# A nanobody interface on a DUF3954 domain-containing protein

The surface covered by this nanobody is formed by the N-terminal segment of the target, a DUF3954 domain-containing protein from Bacillaceae, and by the edge of a strand further along its chain. The binder's CDR3 pairs with that strand, while CDR1 and framework side chains rest on the N-terminal segment. All structures and binding changes described here are computational predictions, not observations.

Target sequence: MVKTNIENMTAEIDLMKNCLYVVKDGQITAVSAPVSGYGEYTAIWKDGKVLDILKNERVRLMGQEAI

Starting nanobody: DVQLVESGGGLVQAGGSLRVSCAASGRTFSIETMGWFRQAPGKEREFVAAIDVSSDSTYYADSVKGRFTISRDSAKNTVYLQMNSLKPEDTAVYYCAAISVVYNSPDVDLTVQFYWGQGTQVTVSS

The two are predicted to dock like this:
């Protein structure tokens, strides 16, 4: 559960949650980790703000080593 | 999205009372906190009061404690600011504000967003 403070315009994030946090214009978005646990996320910027997050998920096949 | 519309501003004599309202529309189910800020000419916007939707806990800036009361009507997604014992220094544009929190959308665990209304003018004459 996130704690917010309207007087200060802040929100507290949970450091025990694994995700990607994106902050934009008074918004915070916690983008979910890849379901497989592996992947690459690319931030697309416009006018100094994050517009999109492109999600690429990796499926690790059995017996593969990290590359 | 959430839209906030203030109403009820106007001219009032010092010592008088005025009630301003803020109606929320759109994705109102996600609103966790609503409140009021004000901005006097030449000054920075400052916090006035807030109410937590789930607990009905209220919070006030020291300058308005005992004089202002925030309340809400959950059926209408509306908050009110009852302003009593008004002083000339309370003259300002009063802005409604809201915090929206949404959990567990597709691909997103959490979104927190602040929203502002357009403001309503309150003028307190001597």
């Amino acid at each position: 559960m996130v704690k917010t403070n309207i007087e200060n315009m802040t929100a507290e994030i949970d450091l025990m949650k694994n995700c990607l946090y994106v902050v934009k214009d008074g918004q915070i978005t916690a983008v979910s980790a890849p379901v497989s646990g592996y992947g690459e996320y690319t931030a697309i910027w416009k006018d100094g703000k994050v517009l999109d997050i492109l999600k690429n998920e990796r499926v690790r096949l059995m017996g593969q080593e990290a590359i | 999205d959430v839209q906030l519309v203030e109403s009820g501003g106007g001219l009032v004599q010092a010592g008088g009372s005025l009630r301003v309202s803020c109606a929320a529309s759109g994705r109102t189910f996600s609103i966790e906190t609503m409140g009021w800020f004000r901005q006097a000419p030449g000054k920075e916007r400052e916090f006035v009061a807030a109410i937590d939707v789930s607990s009905d806990s209220t919070y006030y800036a020291d300058s308005v404690k005992g004089r202002f009361t925030i309340s809400r009507d959950s059926a209408k997604n509306t908050v009110y600011l009852q302003m009593n014992s008004l002083k000339p220094e309370d003259t300002a544009v009063y802005y409604c504000a809201a915090i929206s929190v949404v959990y567990n959308s597709p691909d997103v665990d959490l979104t927190v967003q602040f929203y502002w209304g357009q403001g309503t003018q309150v003028t307190v004459s001597s």

Residues are numbered sequentially along each chain, not by an antibody scheme. Each variant is built on, and compared with, the best design so far, called the incumbent.

## CDR3 and the edge of the target strand

Against the starting design, Asp109Glu is predicted to make a poorer binder. Asp109 pairs its backbone with target Ala30 and hydrogen bonds to target Ser32 through both backbone and side chain. Glutamate keeps the pairing but loses both bonds to Ser32, suggesting that an extra methylene spoils the geometry.

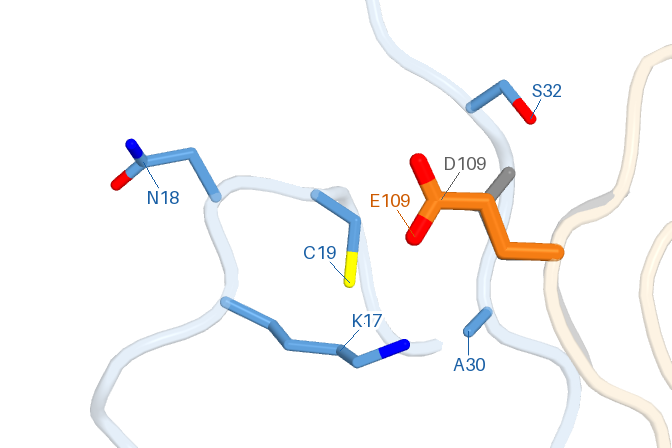
Asp109Glu near target Ala30 and Ser32, with the old side chain gray, the new one orange and target residues blue. Here and below, any dashes link polar atoms that lie close in one sampled model; the description keeps to bonds found in a majority of the models.

Assuming the binder acquires Tyr103Glu and Leu110Phe together, the modelled complex is more stable. Glu103 still touches target Met1 but gives up the tyrosine's hydrogen bond to the backbone of target Val2. Phe110 retains the leucine's contact with Val2 and adds packing against target Tyr21 and Ala30. The ring plausibly covers this hydrophobic patch more fully, although neither change can be credited alone. Both pass into the new incumbent.

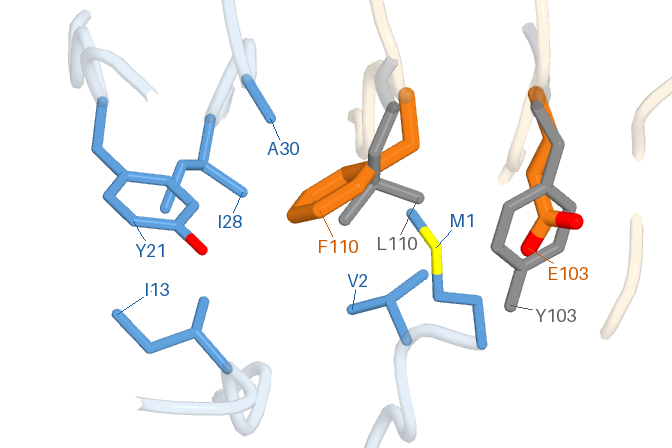
Tyr103Glu and Leu110Phe, with target Met1, Val2, Tyr21 and Ala30.

Once Thr111Ile is in the sequence, predicted affinity is about the same. Threonine packs against target Gln27, and isoleucine also reaches target Thr29. Both are β-branched residues suited to a strand, which may make them interchangeable here. The incumbent keeps threonine.

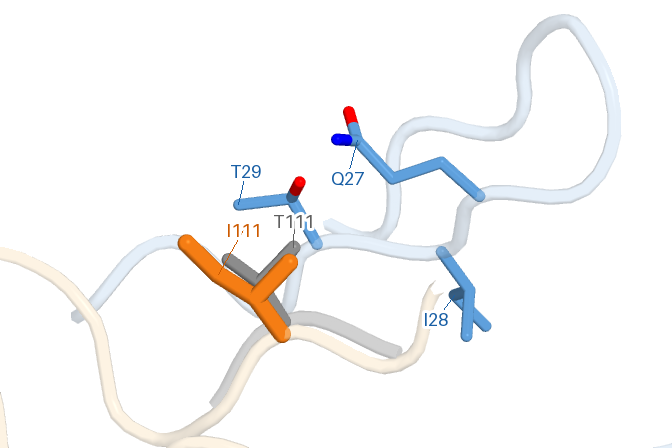
Thr111Ile beside target Gln27 and Thr29.

Per the model, Val112Leu probably lowers affinity. Either residue packs against target Val2, Thr4 and Ile28 and pairs with the Ile28 backbone, but binder Asp109 now loses its side-chain bond to target Ser32. The site may be closely fitted to valine, so that a longer side chain disturbs the strand.

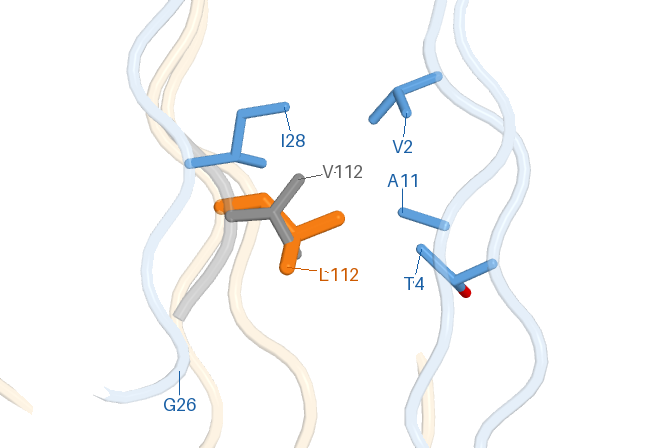
Val112Leu among target Val2, Thr4 and Ile28.

## The surface around target Ile6

The predicted consequence of Gly35Thr, in CDR1, is weakened binding. Neither residue does more than graze target Ile6, which gains contact with binder Ala50 and loses it with binder Phe37. Crowding by the new side chain is possible, but the contacts do not establish a cause.

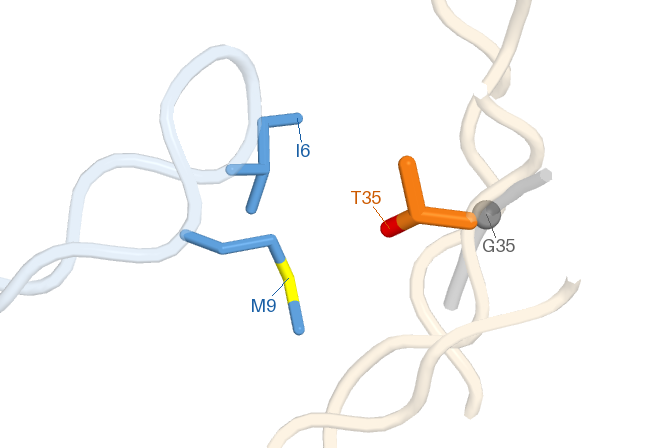
Gly35Thr near target Ile6 and Met9.

Against the incumbent, Ile99Tyr with Val112Gly is predicted to leave a far poorer binder. Tyr99 holds the isoleucine's contact with target Thr4 but not that with Ile6. Gly112 preserves the backbone pairing while surrendering all of the valine's packing. Both changes remove hydrophobic contact, and their shares of the loss cannot be separated.

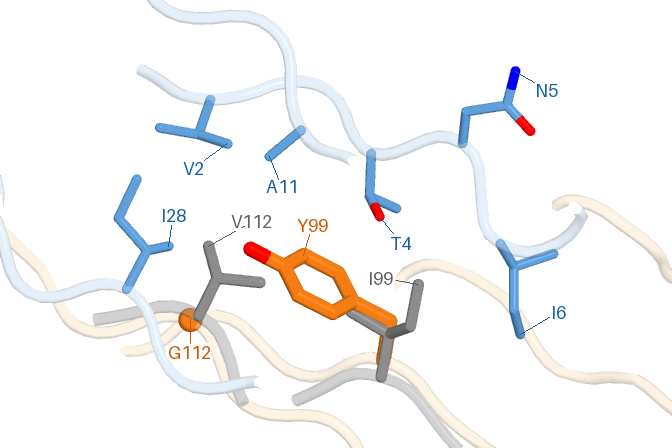
Ile99Tyr and Val112Gly, with target Val2, Thr4, Ile6 and Ile28.

## Hydrophobic and polar sites along CDR3

If the binder acquires Phe110Tyr, the complex is expected to be less stable. The ring still meets target Val2 and Ala30 but no longer packs against target Tyr21. A hydroxyl may be costly to accommodate in this largely nonpolar patch.

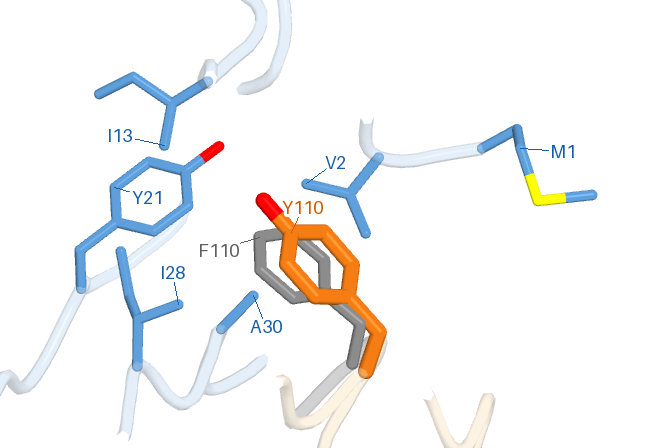
Phe110Tyr near target Val2, Tyr21 and Ala30.

With Phe110Met and Val112Thr in the sequence, predicted affinity is much lower. The model finds no reliable arrangement of the complex, so new contacts cannot be described. Exchanging a rigid ring for a flexible chain, and a methyl for a hydroxyl, may undermine the two neighbouring anchors on target Val2, but neither change is isolated.

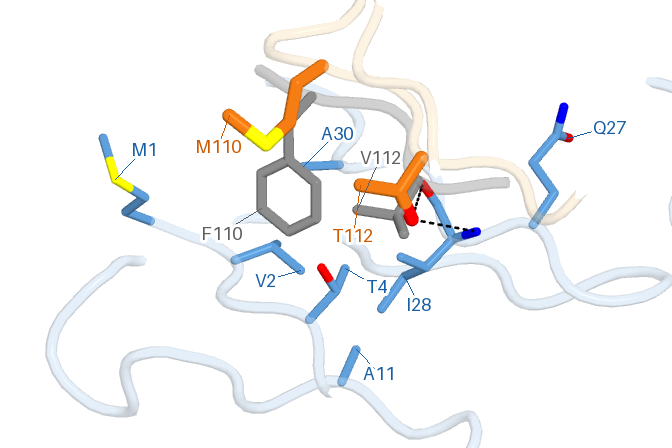
Phe110Met and Val112Thr, with target Val2, Ile28 and Ala30.

According to the model, Asp109Ser probably reduces affinity. Serine keeps the pairing with target Ala30 and adds a hydrogen bond to that backbone, but loses the aspartate's contacts with target Ser32. Since glutamate also forfeits the bonds to Ser32, the site appears to need both the length and the carboxylate of aspartate.

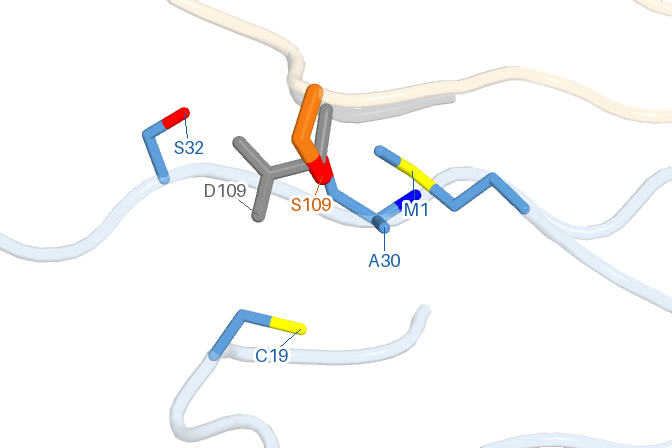
Asp109Ser beside target Ala30 and Ser32.

The computed consequence of Val108Gln is greatly weakened binding. Glutamine packs against target Thr29 as valine does. Binder Thr111 gains a hydrogen bond to Thr29, and binder Gln113 loses one to the backbone of target Asp25. These small shifts do not explain so large a loss; valine may help to shape the loop.

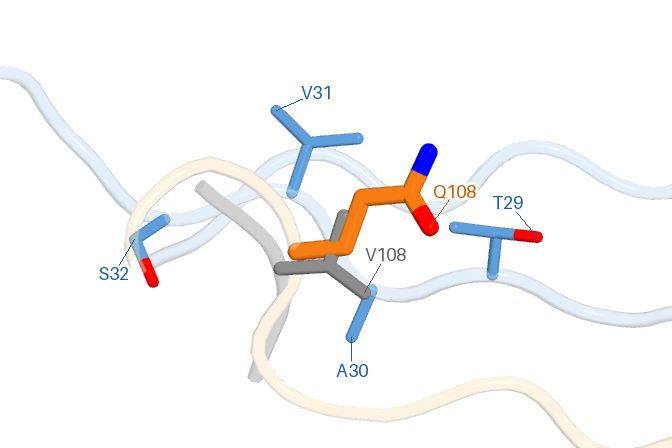
Val108Gln alongside target Thr29 to Ser32.

Relative to the incumbent, Gln113Thr is predicted to yield a better binder. Threonine retains the glutamine's hydrogen bond and packing with target Gln27 while dropping the bond to the Asp25 backbone. The gain therefore reflects no new contact, and may come from a less flexible side chain that favors strand geometry. This variant becomes the incumbent.

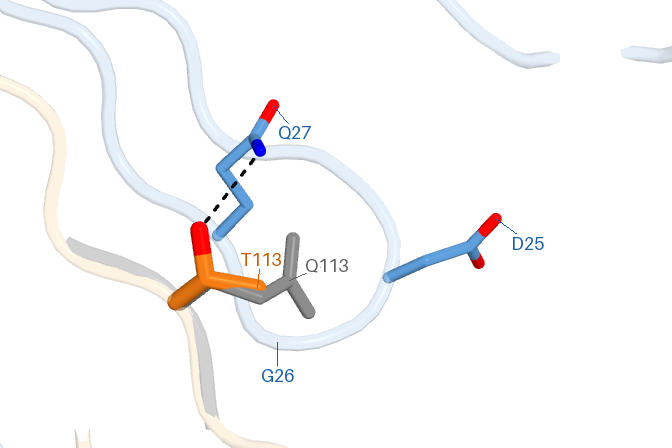
Gln113Thr beside target Asp25, Gly26 and Gln27.

Assuming this incumbent acquires Thr111Ile, the modelled complex is about as stable as before. Isoleucine again adds target Thr29 to the existing contact with Gln27, without evident benefit, and threonine stays.

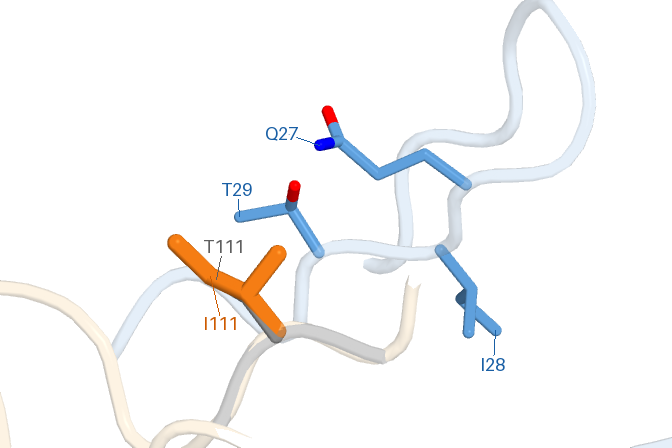
Thr111Ile against target Gln27, Ile28 and Thr29.

Once Val108Thr and Val112Trp are introduced, computed affinity is far lower. Thr108 trades packing on target Thr29 for hydrogen bonds to target Ser32, while Trp112 touches the same residues as valine. Binder Asp107 and Asp109 lose their backbone pairing with target Ser32 and Ala30 respectively, although Asp109 gains a salt bridge to target Lys55. The bulky indole may push the strands apart, but the change at 108 could also be responsible.

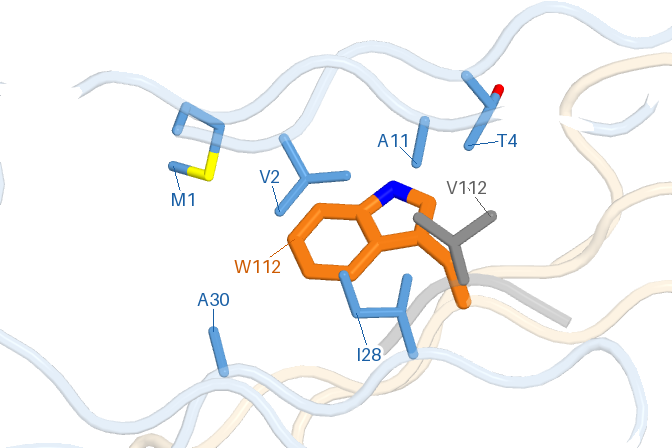
Val112Trp among target Val2, Thr4 and Ile28.

## CDR1 and the target's hydrophobic face

Per the model, Gly35Thr probably lowers affinity in this background as well. Position 35 remains at the fringe of target Ile6, and binder Phe37 again loses that contact. Binder Ala97 and Ile99 reach target Met9, while Asp109 loses its backbone bond to target Ser32. The repeated outcome suggests that there is little room for threonine.

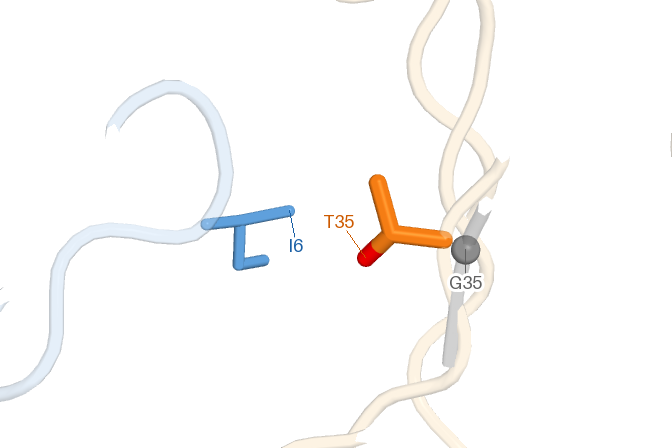
Gly35Thr near target Ile6.

The predicted consequence of Phe110Tyr in the present incumbent is weaker binding. This time the ring keeps its contacts, including target Tyr21, and reaches target Lys17, with which binder Asp109 forms a salt bridge. Lost packing on Tyr21 thus cannot explain both tyrosine variants, whereas a cost of burying the hydroxyl could.

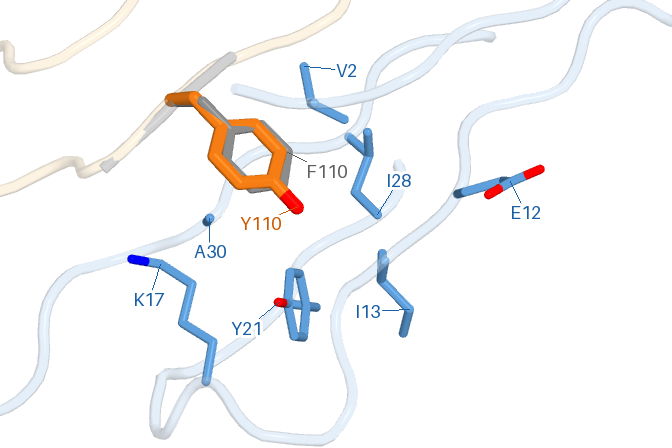
Phe110Tyr with target Val2, Lys17, Tyr21 and Ala30.

Against the incumbent, Thr33Ser is predicted to give a better binder. Serine packs against target Ile6 as threonine does. Binder Ala50 gains contact with Ile6 as Phe37 loses it, and binder Ala97 and Ile99 reach target Met9. Removing a methyl may let this segment settle more comfortably, but similar shifts accompany Gly35Thr, so the contacts alone do not explain the gain. The change is carried forward.

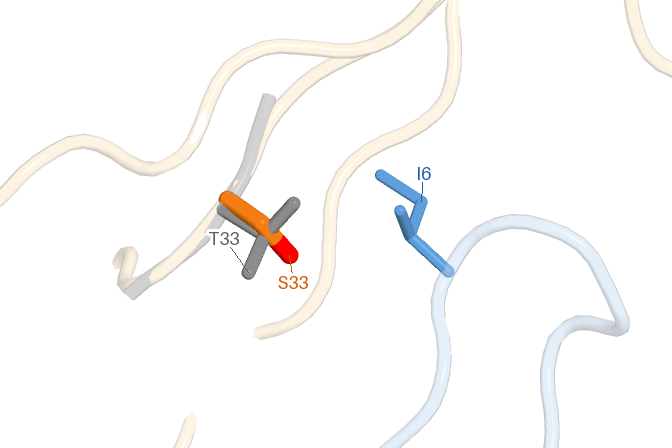
Thr33Ser beside target Ile6.

## The interface as a whole

The best design combines Thr33Ser, Tyr103Glu, Leu110Phe and Gln113Thr. It is predicted to bind far better than the starting nanobody, and its interface is modelled with confidence.

Final nanobody: DVQLVESGGGLVQAGGSLRVSCAASGRTFSIESMGWFRQAPGKEREFVAAIDVSSDSTYYADSVKGRFTISRDSAKNTVYLQMNSLKPEDTAVYYCAAISVVENSPDVDFTVTFYWGQGTQVTVSS

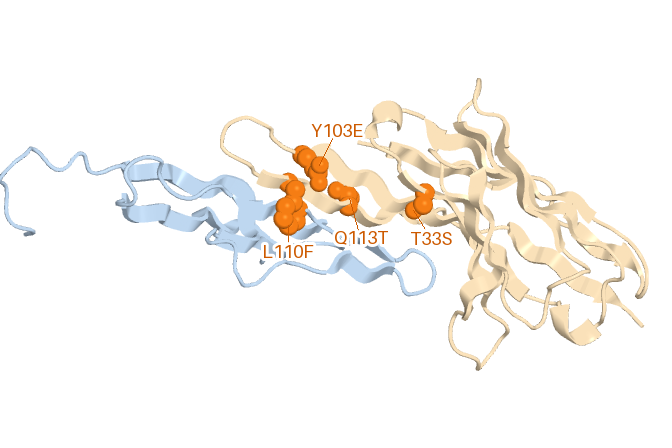
The final complex, with the target pale blue, the binder pale orange and side chains that differ from the start as orange spheres.

The predictions favor a CDR3 whose backbone pairs with the target through binder positions 107, 109, 112 and 114. On the hydrophobic side, they favor phenylalanine at 110 against target Val2, Ile13, Tyr21 and Ala30, and valine at 112 against target Val2, Thr4, Ala11 and Ile28. Binder Ile99, Phe114 and Trp116 add cover over target Met9.

At the polar end, aspartate is preferred at 109 for its bonds to target Ser32, beside a salt bridge from binder Asp107 to target Lys55. Threonine suits 113, facing target Gln27, while 111 accepts threonine or isoleucine. Near target Ile6, small residues fare best: serine at 33 and glycine at 35.

The predictions disfavor a hydroxyl on the ring at 110, a longer or shorter side chain at 109, and replacement of the valine at 108 or 112, even where the substitute appears to keep or add contacts.